Engineer: The starting design is an antibody Fv against an Actinomycetota nitroreductase family deazaflavin-dependent oxidoreductase. How does it sit?

Target: MVEQPDVTRWLSRARKRVRLPQGNAVVLAVLRSRAHRLLSGSAIELRYTGRRSGRQYVLPVQYADAGDSLVVRPQHWQYATWWRNFRTPQPVTVRLAGQLREGTARVVKPDDPQWGPARQGYVRRWPRSARSGPGPLVVISLRS

Starting design: VH: QVQLVESGPGRVKPSQTLSLTCTVSGDSISNEKYFWNWIRQPAGKELEWIGRIYADGSTKYNPSLKSRVTISVDRSKNEFSLTLNSVTAADTAVYFCGRDDDDIPFAYWGQGTLVTVSS VL: AIQMTQSPSTLSASVGDRVTITCRASQDIKDLLAWYQQKPGKAPKLLIYDADDLQSGVPTRFSGSGSGTEFTLTISSLQPDDFASYYCQQDRGSPTFGRGTKVEIK

The two are predicted to dock like this:
């Protein structure tokens, strides 16, 4: 479903329940604007539904484009809980380069055979992340 | 180590309003991660979820009770409350407050308080 | 509302027995199933969440399995502390609980 400003306003009843962790409203505002190219090469807007509550959440996340998927590395993953929402595959909406895209997010842990390839894709985009210890990744497969 | 404690009258007359308060310590009810719930259990019966309130003050209620239930927060006291209108004998139960979130279900419960509906 | 059918309602067992309790959901709840232990006059204690994840501090003799509509709680070797009532609970929708299984001394 395409989310333009008018459609977003039509869904305004649900906006009260959208969660913005930790003061990222400015980043989301830029990603949603005509000036999105300032950030959209580095970050996406991730929209997801809480697996127990059914509440809508929105957060900006740093990502790597791995061709057929997007890879996100949760920062402070021991303390942040948002990534655990995807222990089983879940539908998500992302804003990628200004455009809303539907997809499926899932967690890939270090003991998963797919973790190494996913991490390589992330490190290719973000070479300094190679210094980080192993942790979970969120892999987003976009619907074409 | 979060603790939840229920308080309120142990007896309520039929057709009146049941009011309970849950006092939270060891964490803030303004913490947006957590959901604050009321659950009840009539003697010898299964647990029944009544509803929850979120840090932003929005609520979700059990559809079977929705017309009679209000849950609210008092952030200054770190409390949340249950109001149940027009009670009958069927509302006699042990009432618990509980905390869950989108990661883990009800891991923390109060000790429960018995509310008897009788004339 | 999603109905939870729990069986058996009562189970007599001896210390050391393997105990199995089942729970069936009226519709697909994925793995959003929790198990609780409750002793008389006490609040429920979370044992298992997400069908098979053991809550912190719960003995490893407790385990859970299942997905979709069929779920099982197993106690591999019943201990004296395990005589209690057990409830399943789903939260794919508004939380609903099973009617419970009372595990009694034989």
């Amino acid at each position: 479903m395409v989310e333009q400003p008018d459609v977003t306003r039509w869904l305004s009843r649900a906006r009260k329940r959208v969660r913005l962790p930790q003061g990222n409203a400015v980043v989301l505002a830029v990603l949603r604007s005509r000036a999105h190219r300032l950030l959209s090469g580095s970050a996406i807007e991730l929209r997801y539904t809480g697996r127990r509550s059914g509440r809508q959440y929105v957060l900006p996340v740093q990502y790597a484009d791995a061709g057929d998927s997007l890879v996100v590395r949760p920062q402070h993953w021991q303390y942040a809980t948002w990534w655990r929402n995807f222990r089983t595959p879940q539908p998500v909406t992302v804003r990628l380069a200004g455009q809303l895209r539907e997809g499926t997010a899932r967690v890939v842990k270090p003991d998963d055979p797919q973790w190494g390839p996913a991490r390589q894709g992330y490190v290719r985009r973000w070479p300094r992340s190679a210094r980080s210890g192993p942790g979970p990744l969120v892999v987003i497969s976009l619907r074409s | 180590q979060v603790q939840l404690v229920e308080s309120g009258p142990g007896r309520v007359k039929p057709s009146q309003t049941l009011s309970l308060t849950c006092t939270v310590s060891g964490d803030s009810i303004s913490n947006e991660k957590y959901f604050w719930n009321w659950i009840r259990q009539p003697a010898g019966k299964e647990l029944e979820w009544i509803g929850r309130i979120y840090a932003d003050g929005s609520t979700k209620y059990n559809p079977s009770l929705k017309s009679r239930v209000t849950i609210s927060v008092d952030r200054s006291k770190n409390e949340f409350s249950l109001t149940l209108n027009s009670v009958t004998a069927a509302d006699t139960a042990v009432y618990f407050c509980g905390r869950d979130d989108d990661d883990i279900p009800f891991a923390y419960w109060g000790q429960g308080t018995l509310v008897t509906v009788s004339s | 509302a999603i109905q939870m059918t729990q069986s058996p309602s009562t189970l007599s067992a001896s210390v050391g027995d393997r105990v199995t309790i089942t729970c069936r959901a009226s519709q697909d709840i994925k793995d959003l199933l929790a198990w609780y232990q409750q002793k008389p006059g006490k609040a429920p204690k979370l044992l298992i969440y997400d069908a098979d994840d053991l809550q912190s501090g719960v003995p490893t003799r407790f385990s859970g399995s299942g997905s979709g509509t069929e779920f099982t709680l197993t106690i591999s070797s019943l201990q004296p502390d395990d005589f209690a009532s057990y409830y399943c609970q789903q939260d794919r929708g508004s939380p609903t609980f099973g009617r419970g299984t009372k595990v009694e001394i034989k």

Analyst: The structures and binding effects are all predictions, however plausible, and none is measured. Numbering is sequential along each chain, and I mark binder residues heavy or light.

Heavy Asp102 and Asp103 in CDR-H3 hydrogen-bond to the target's Arg51–Ser53 loop, and Asp103 forms salt bridges with target Arg51 and Arg84. Heavy Phe35 rests on target Ser53, while heavy Tyr54, Asp56 and Ser58 meet target Arg55. Light Asp31, Asp50, Asp53 and Asp91 engage target Arg51, Arg52 and Arg87 between them.

Engineer: What does heavy F35M/P105L do?

Analyst: It is predicted to diminish binding. Heavy Met35 in CDR-H1 only grazes target Ser53, while heavy Leu105 keeps the proline's contact with target Arg52. Heavy Asp103 trades both salt bridges for hydrogen bonds. The flat ring may support this loop better than a flexible chain.

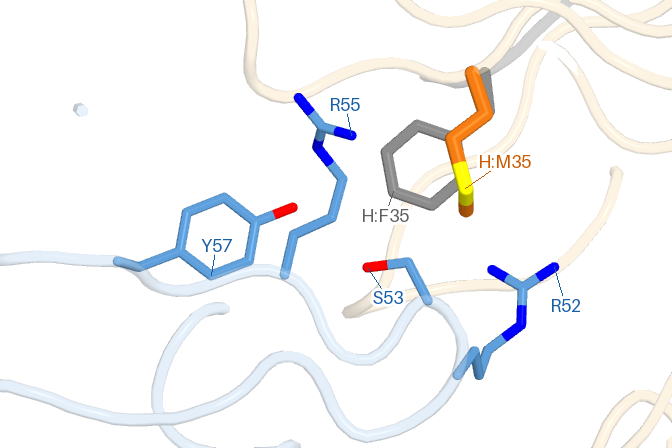
Heavy F35M near target Arg52, Ser53, Arg55 and Tyr57, with the old side chain gray, the new one orange and target residues blue. Here and below, any dashes link polar atoms that lie close in one sampled model; the text follows the consensus of the predictions, so the two can differ.

Engineer: And heavy D56Q with light D31W?

Analyst: A predicted loss. Heavy Gln56 in CDR-H2 reduces the salt bridge with target Arg55 to a hydrogen bond. Light Trp31 in CDR-L1 lies against target Arg51 and Arg87 but cannot form the aspartate's bridge to Arg87. The new contacts probably don't repay two lost charges.

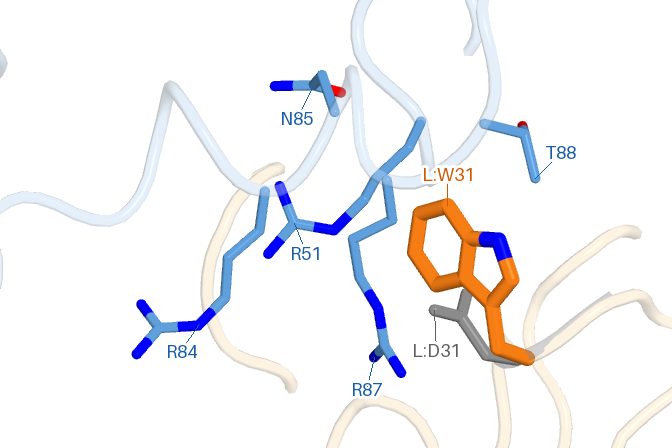
Light D31W near target Arg51, Arg84 and Arg87, with the old binder laid onto the new pose.

Engineer: What about heavy S58G with light D53S?

Analyst: That mutant is predicted to be neutral. Heavy position 58 loses its hydrogen bond to target Arg55, and light position 53 its salt bridge to target Arg87. Both seem dispensable, perhaps because other aspartates still attend those arginines.

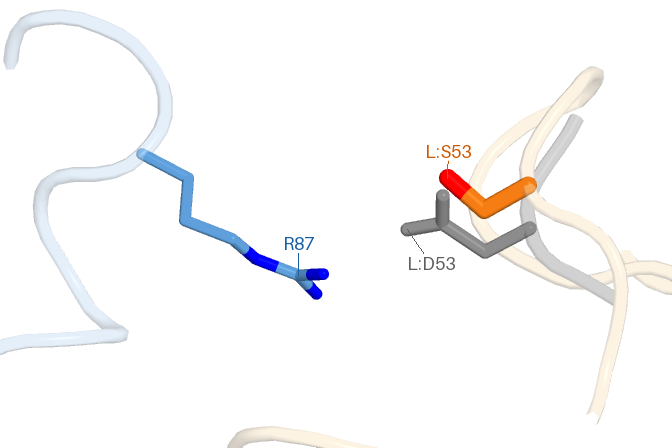
Light D53S beside target Arg87.

Engineer: Heavy F35T/I104E?

Analyst: It is predicted to be strongly deleterious. No reliable pose emerges, so contacts can't explain why. Threonine removes the ring that lay on target Ser53, and glutamate puts a charge where heavy Ile104 only brushed target Arg52.

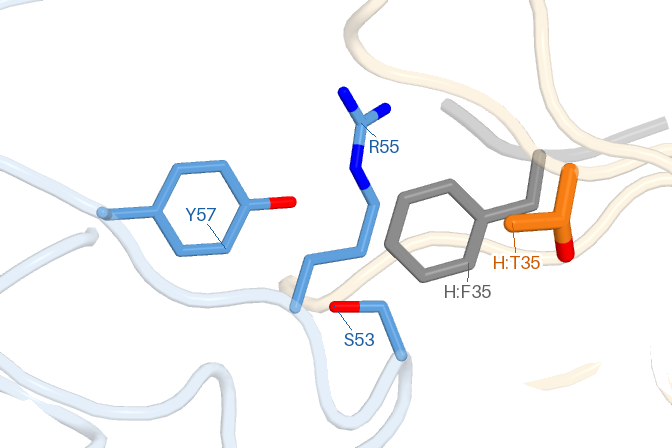
Heavy F35T with target Ser53, Arg55 and Tyr57.

Engineer: How does heavy D102E with light D50Q fare?

Analyst: Predicted binding is essentially unchanged. The longer heavy Glu102 still hydrogen-bonds to the target's loop backbone, Ser53 and Tyr57. Light Gln50 in CDR-L2 gives up three salt bridges but hydrogen-bonds to target Arg87. Light Asp31 picks up target Arg51, which may compensate.

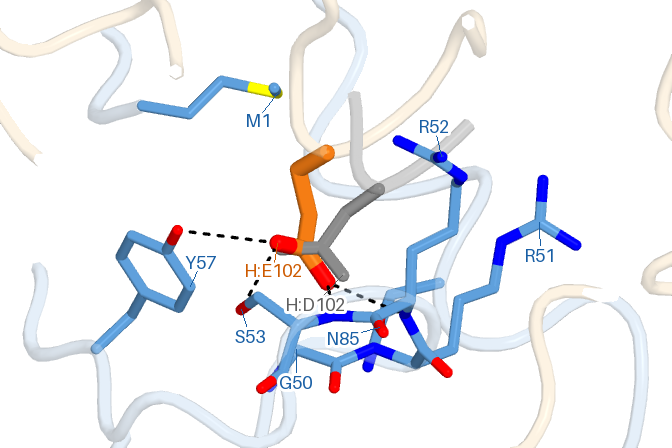
Heavy D102E among target Gly50, Arg51, Arg52, Ser53 and Tyr57.

Engineer: And heavy K33Y/R52Y?

Analyst: A large predicted loss, with no trustworthy placement. Heavy Lys33 lay against target Thr81, and heavy Arg52 hardly reached target Ser53. Two new rings might crowd the binding loops, but those modest contacts don't explain the result.

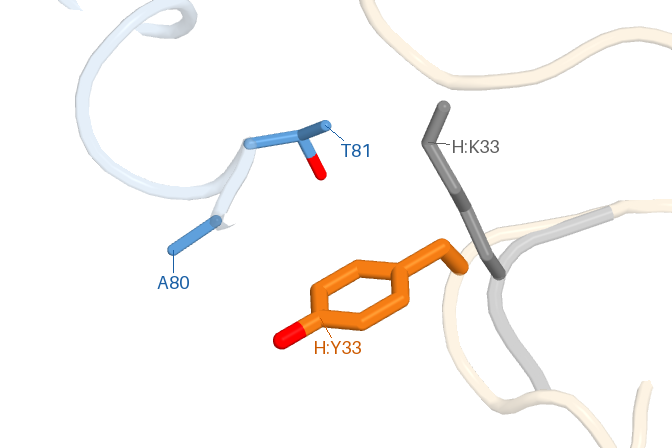
Heavy K33Y with target Ala80 and Thr81.

Engineer: What happens with heavy F35I/Y54F?

Analyst: Binding is predicted to diminish. Heavy Ile35 still touches target Ser53, and heavy Phe54 covers both Ser53 and Arg55. Yet heavy Asp103 loses both salt bridges, so the cost may be an indirect shift in CDR-H3.

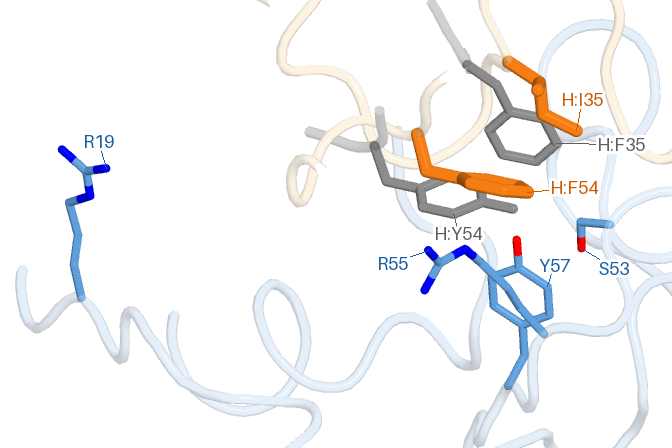
Heavy Y54F and F35I near target Ser53, Arg55 and Tyr57.

Engineer: Heavy D56S with light D91R?

Analyst: The pair is predicted to diminish binding sharply, and the pose becomes uncertain. The original aspartates bridged to target Arg55 and Arg52, respectively. Serine removes one attraction, while light Arg91 in CDR-L3 would presumably repel target Arg52.

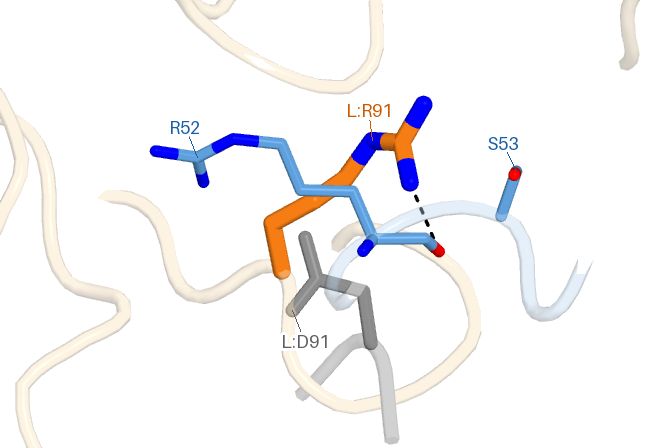
Light D91R with target Arg52 and Ser53.

Engineer: And heavy K33N/D56W?

Analyst: The predicted loss is large, again without a dependable pose. Asparagine shortens the side chain that reached target Thr81, and bulky tryptophan replaces the charge partner of target Arg55. Every mutant lacking heavy Asp56 has fared worse, though each carries a second mutation.

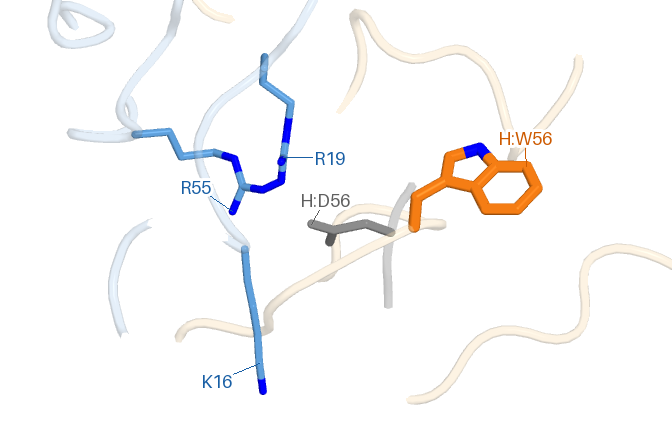
Heavy D56W near target Lys16, Arg19 and Arg55, with the mutant laid onto the earlier design's pose.

Engineer: What about heavy F35Y with light L32I?

Analyst: It is predicted to be deleterious. Heavy Tyr35 adds hydrogen bonds to target Ser53 and Tyr57, and light Ile32 extends the leucine's contact from target Arg52 to Arg51. But heavy Asp103 again loses both salt bridges, suggesting that local additions can unsettle a neighboring network.

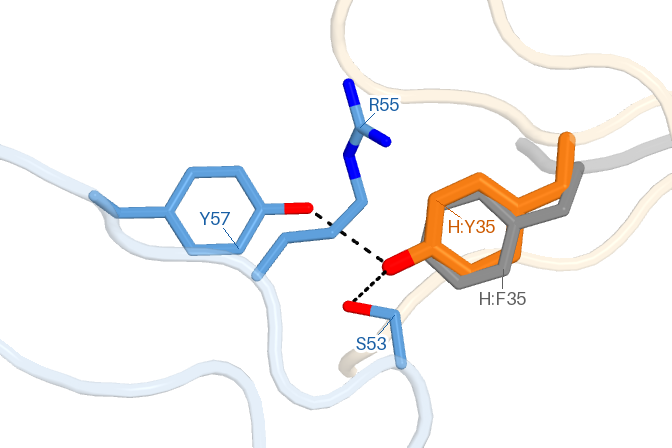
Heavy F35Y beside target Ser53, Arg55 and Tyr57.

Engineer: Heavy D102K/D103V?

Analyst: This gives a predicted loss. Heavy Lys102 merely leans on target Tyr57, and heavy Val103 on target Thr81 and Arg84. The pair's hydrogen bonds and salt bridges vanish. Since glutamate was tolerated at 102, a carboxylate there probably matters more than exact length.

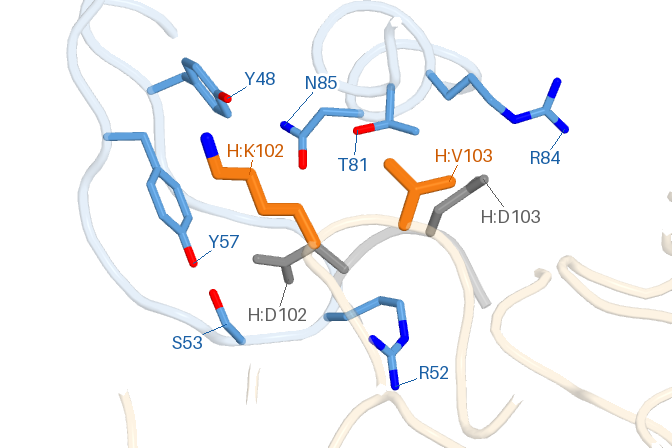
Heavy D102K and D103V near target Arg52, Ser53, Tyr57, Thr81 and Arg84.

Engineer: How does light K30Q/D91S fare?

Analyst: It is predicted to boost binding and becomes the current lead. Light Lys30 barely reached the target, whereas Gln30 hydrogen-bonds to target Thr88. Light Ser91 stays against target Arg52, replacing the salt bridge with a hydrogen bond, and heavy Lys33 and Ile104 make new contacts with target Thr81. Dropping a positive charge near so many arginines may help, and a small polar group seems sufficient at 91, but the effects can't be separated.

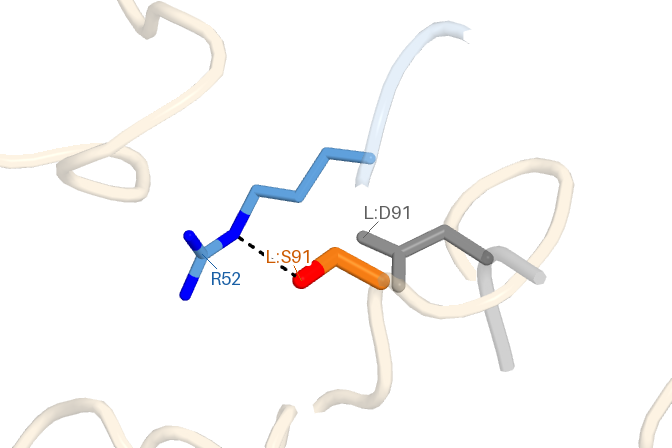
Light D91S beside target Arg52.

Engineer: On that lead, what does heavy S58K with light D31Y do?

Analyst: The result is a predicted loss. Heavy Lys58 gives up the hydrogen bond to target Arg55 and scarcely touches it. Light Tyr31 hydrogen-bonds to the backbone of target Arg84, but only rests against Arg51 and Arg87, which the aspartate bridged in this lead. As with tryptophan, a ring seems a poor substitute for that charge.

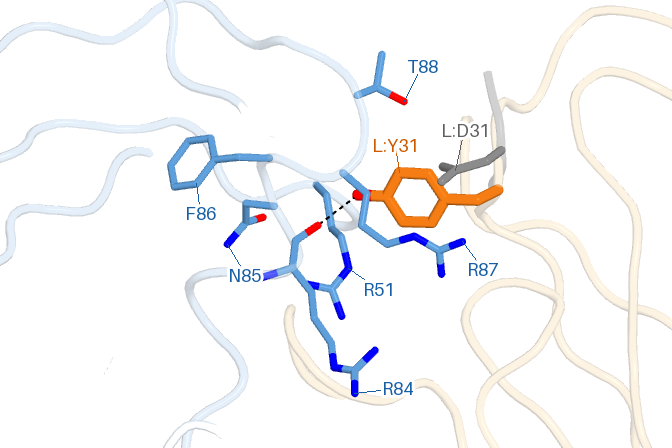
Light D31Y among target Arg51, Arg84 and Arg87.

Engineer: And heavy I104H with light P95N?

Analyst: A predicted gain, so both mutations carry forward into the current lead. Heavy His104 sits on target Thr81 as isoleucine did, and light position 95 makes no lasting contact either way. Heavy Asp102 gains a hydrogen bond to the backbone of target Arg51, and heavy Asp103 one to target Asn85, though heavy Lys33 and light Gln30 lose theirs. The benefit may come from reseating CDR-H3.

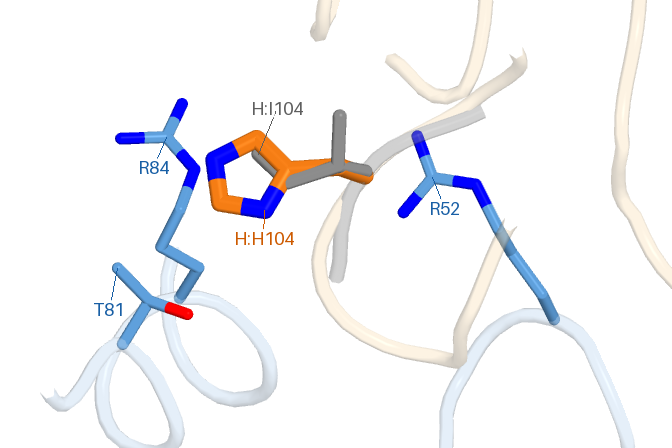
Heavy I104H near target Arg52, Thr81 and Arg84.

Engineer: What about heavy F35M/Y54F?

Analyst: Against the current lead, it is predicted to be deleterious. Heavy Met35 and Phe54 keep their contacts with target Ser53, and Phe54 with Arg55. However, heavy Asp103 lets go of target Trp82 and Asn85, and heavy His104 leaves Thr81. Once more, the cost appears to fall on CDR-H3.

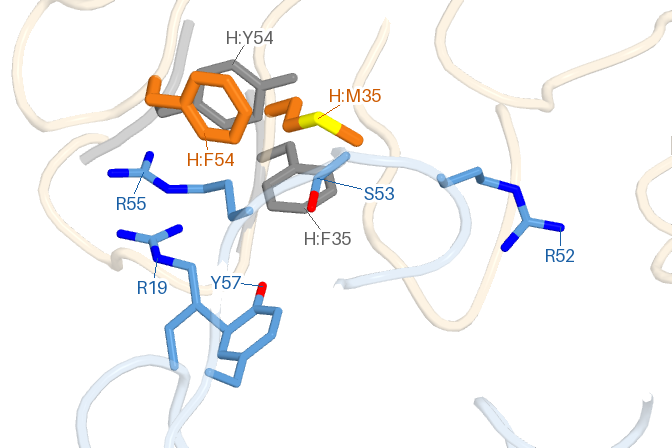
Heavy Y54F and F35M near target Arg52, Ser53, Arg55 and Tyr57.

Engineer: And light L32R/Y49K?

Analyst: That brings a large predicted loss. Light Arg32 hydrogen-bonds to the backbone of target Arg51, but puts like charges together where leucine simply packed. Light Lys49, in the framework, loses the tyrosine's contact with target Arg84. Both add positive charge against a basic surface, a likely cause.

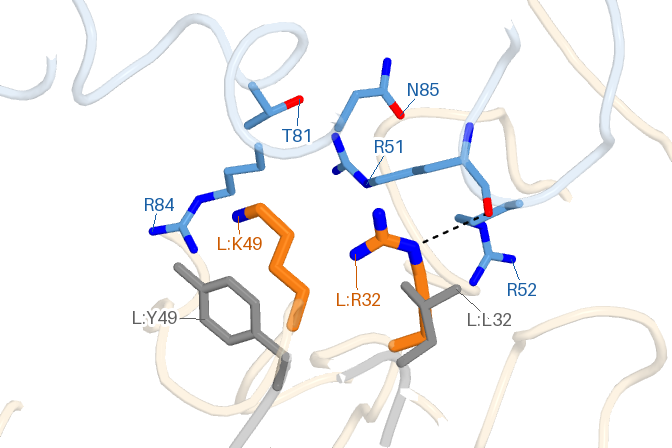
Light L32R and Y49K near target Arg51, Arg52, Thr81 and Arg84.

Engineer: Which design comes out best overall?

Analyst: The one with heavy I104H and light K30Q/D91S/P95N, a large predicted gain over the start, with a confidently modelled interface.

Final design: VH: QVQLVESGPGRVKPSQTLSLTCTVSGDSISNEKYFWNWIRQPAGKELEWIGRIYADGSTKYNPSLKSRVTISVDRSKNEFSLTLNSVTAADTAVYFCGRDDDDHPFAYWGQGTLVTVSS VL: AIQMTQSPSTLSASVGDRVTITCRASQDIQDLLAWYQQKPGKAPKLLIYDADDLQSGVPTRFSGSGSGTEFTLTISSLQPDDFASYYCQQSRGSNTFGRGTKVEIK

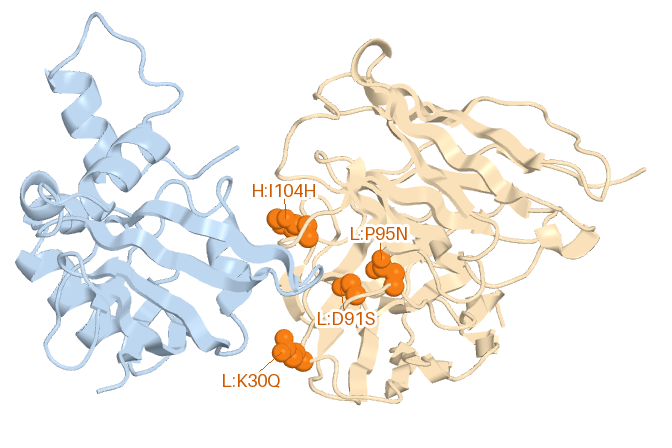
The final complex, with the target pale blue, the binder pale orange and side chains that differ from the start as orange spheres.

Engineer: So what does this target want from a binder?

Analyst: The predictions favor an acidic and polar face against target Arg51, Arg52, Arg55, Arg84 and Arg87. They favor a carboxylate at heavy 102 to grip the Arg51–Ser53 loop, and aspartates at heavy 103, heavy 56 and light 31. Light Asp50 and Asp53 contact the arginines too, but each can be replaced in a neutral mutant, and light 91 accepts serine.

For packing, they favor keeping heavy Phe35 and Tyr54 over target Ser53 and Arg55, light Leu32 and Tyr49 against the arginines, and heavy His104 on target Thr81. Because the mutations come in pairs, each single preference is an inference. The predictions argue against adding lysine or arginine at this interface, swapping bridging aspartates for bulky rings, and replacing heavy Phe35.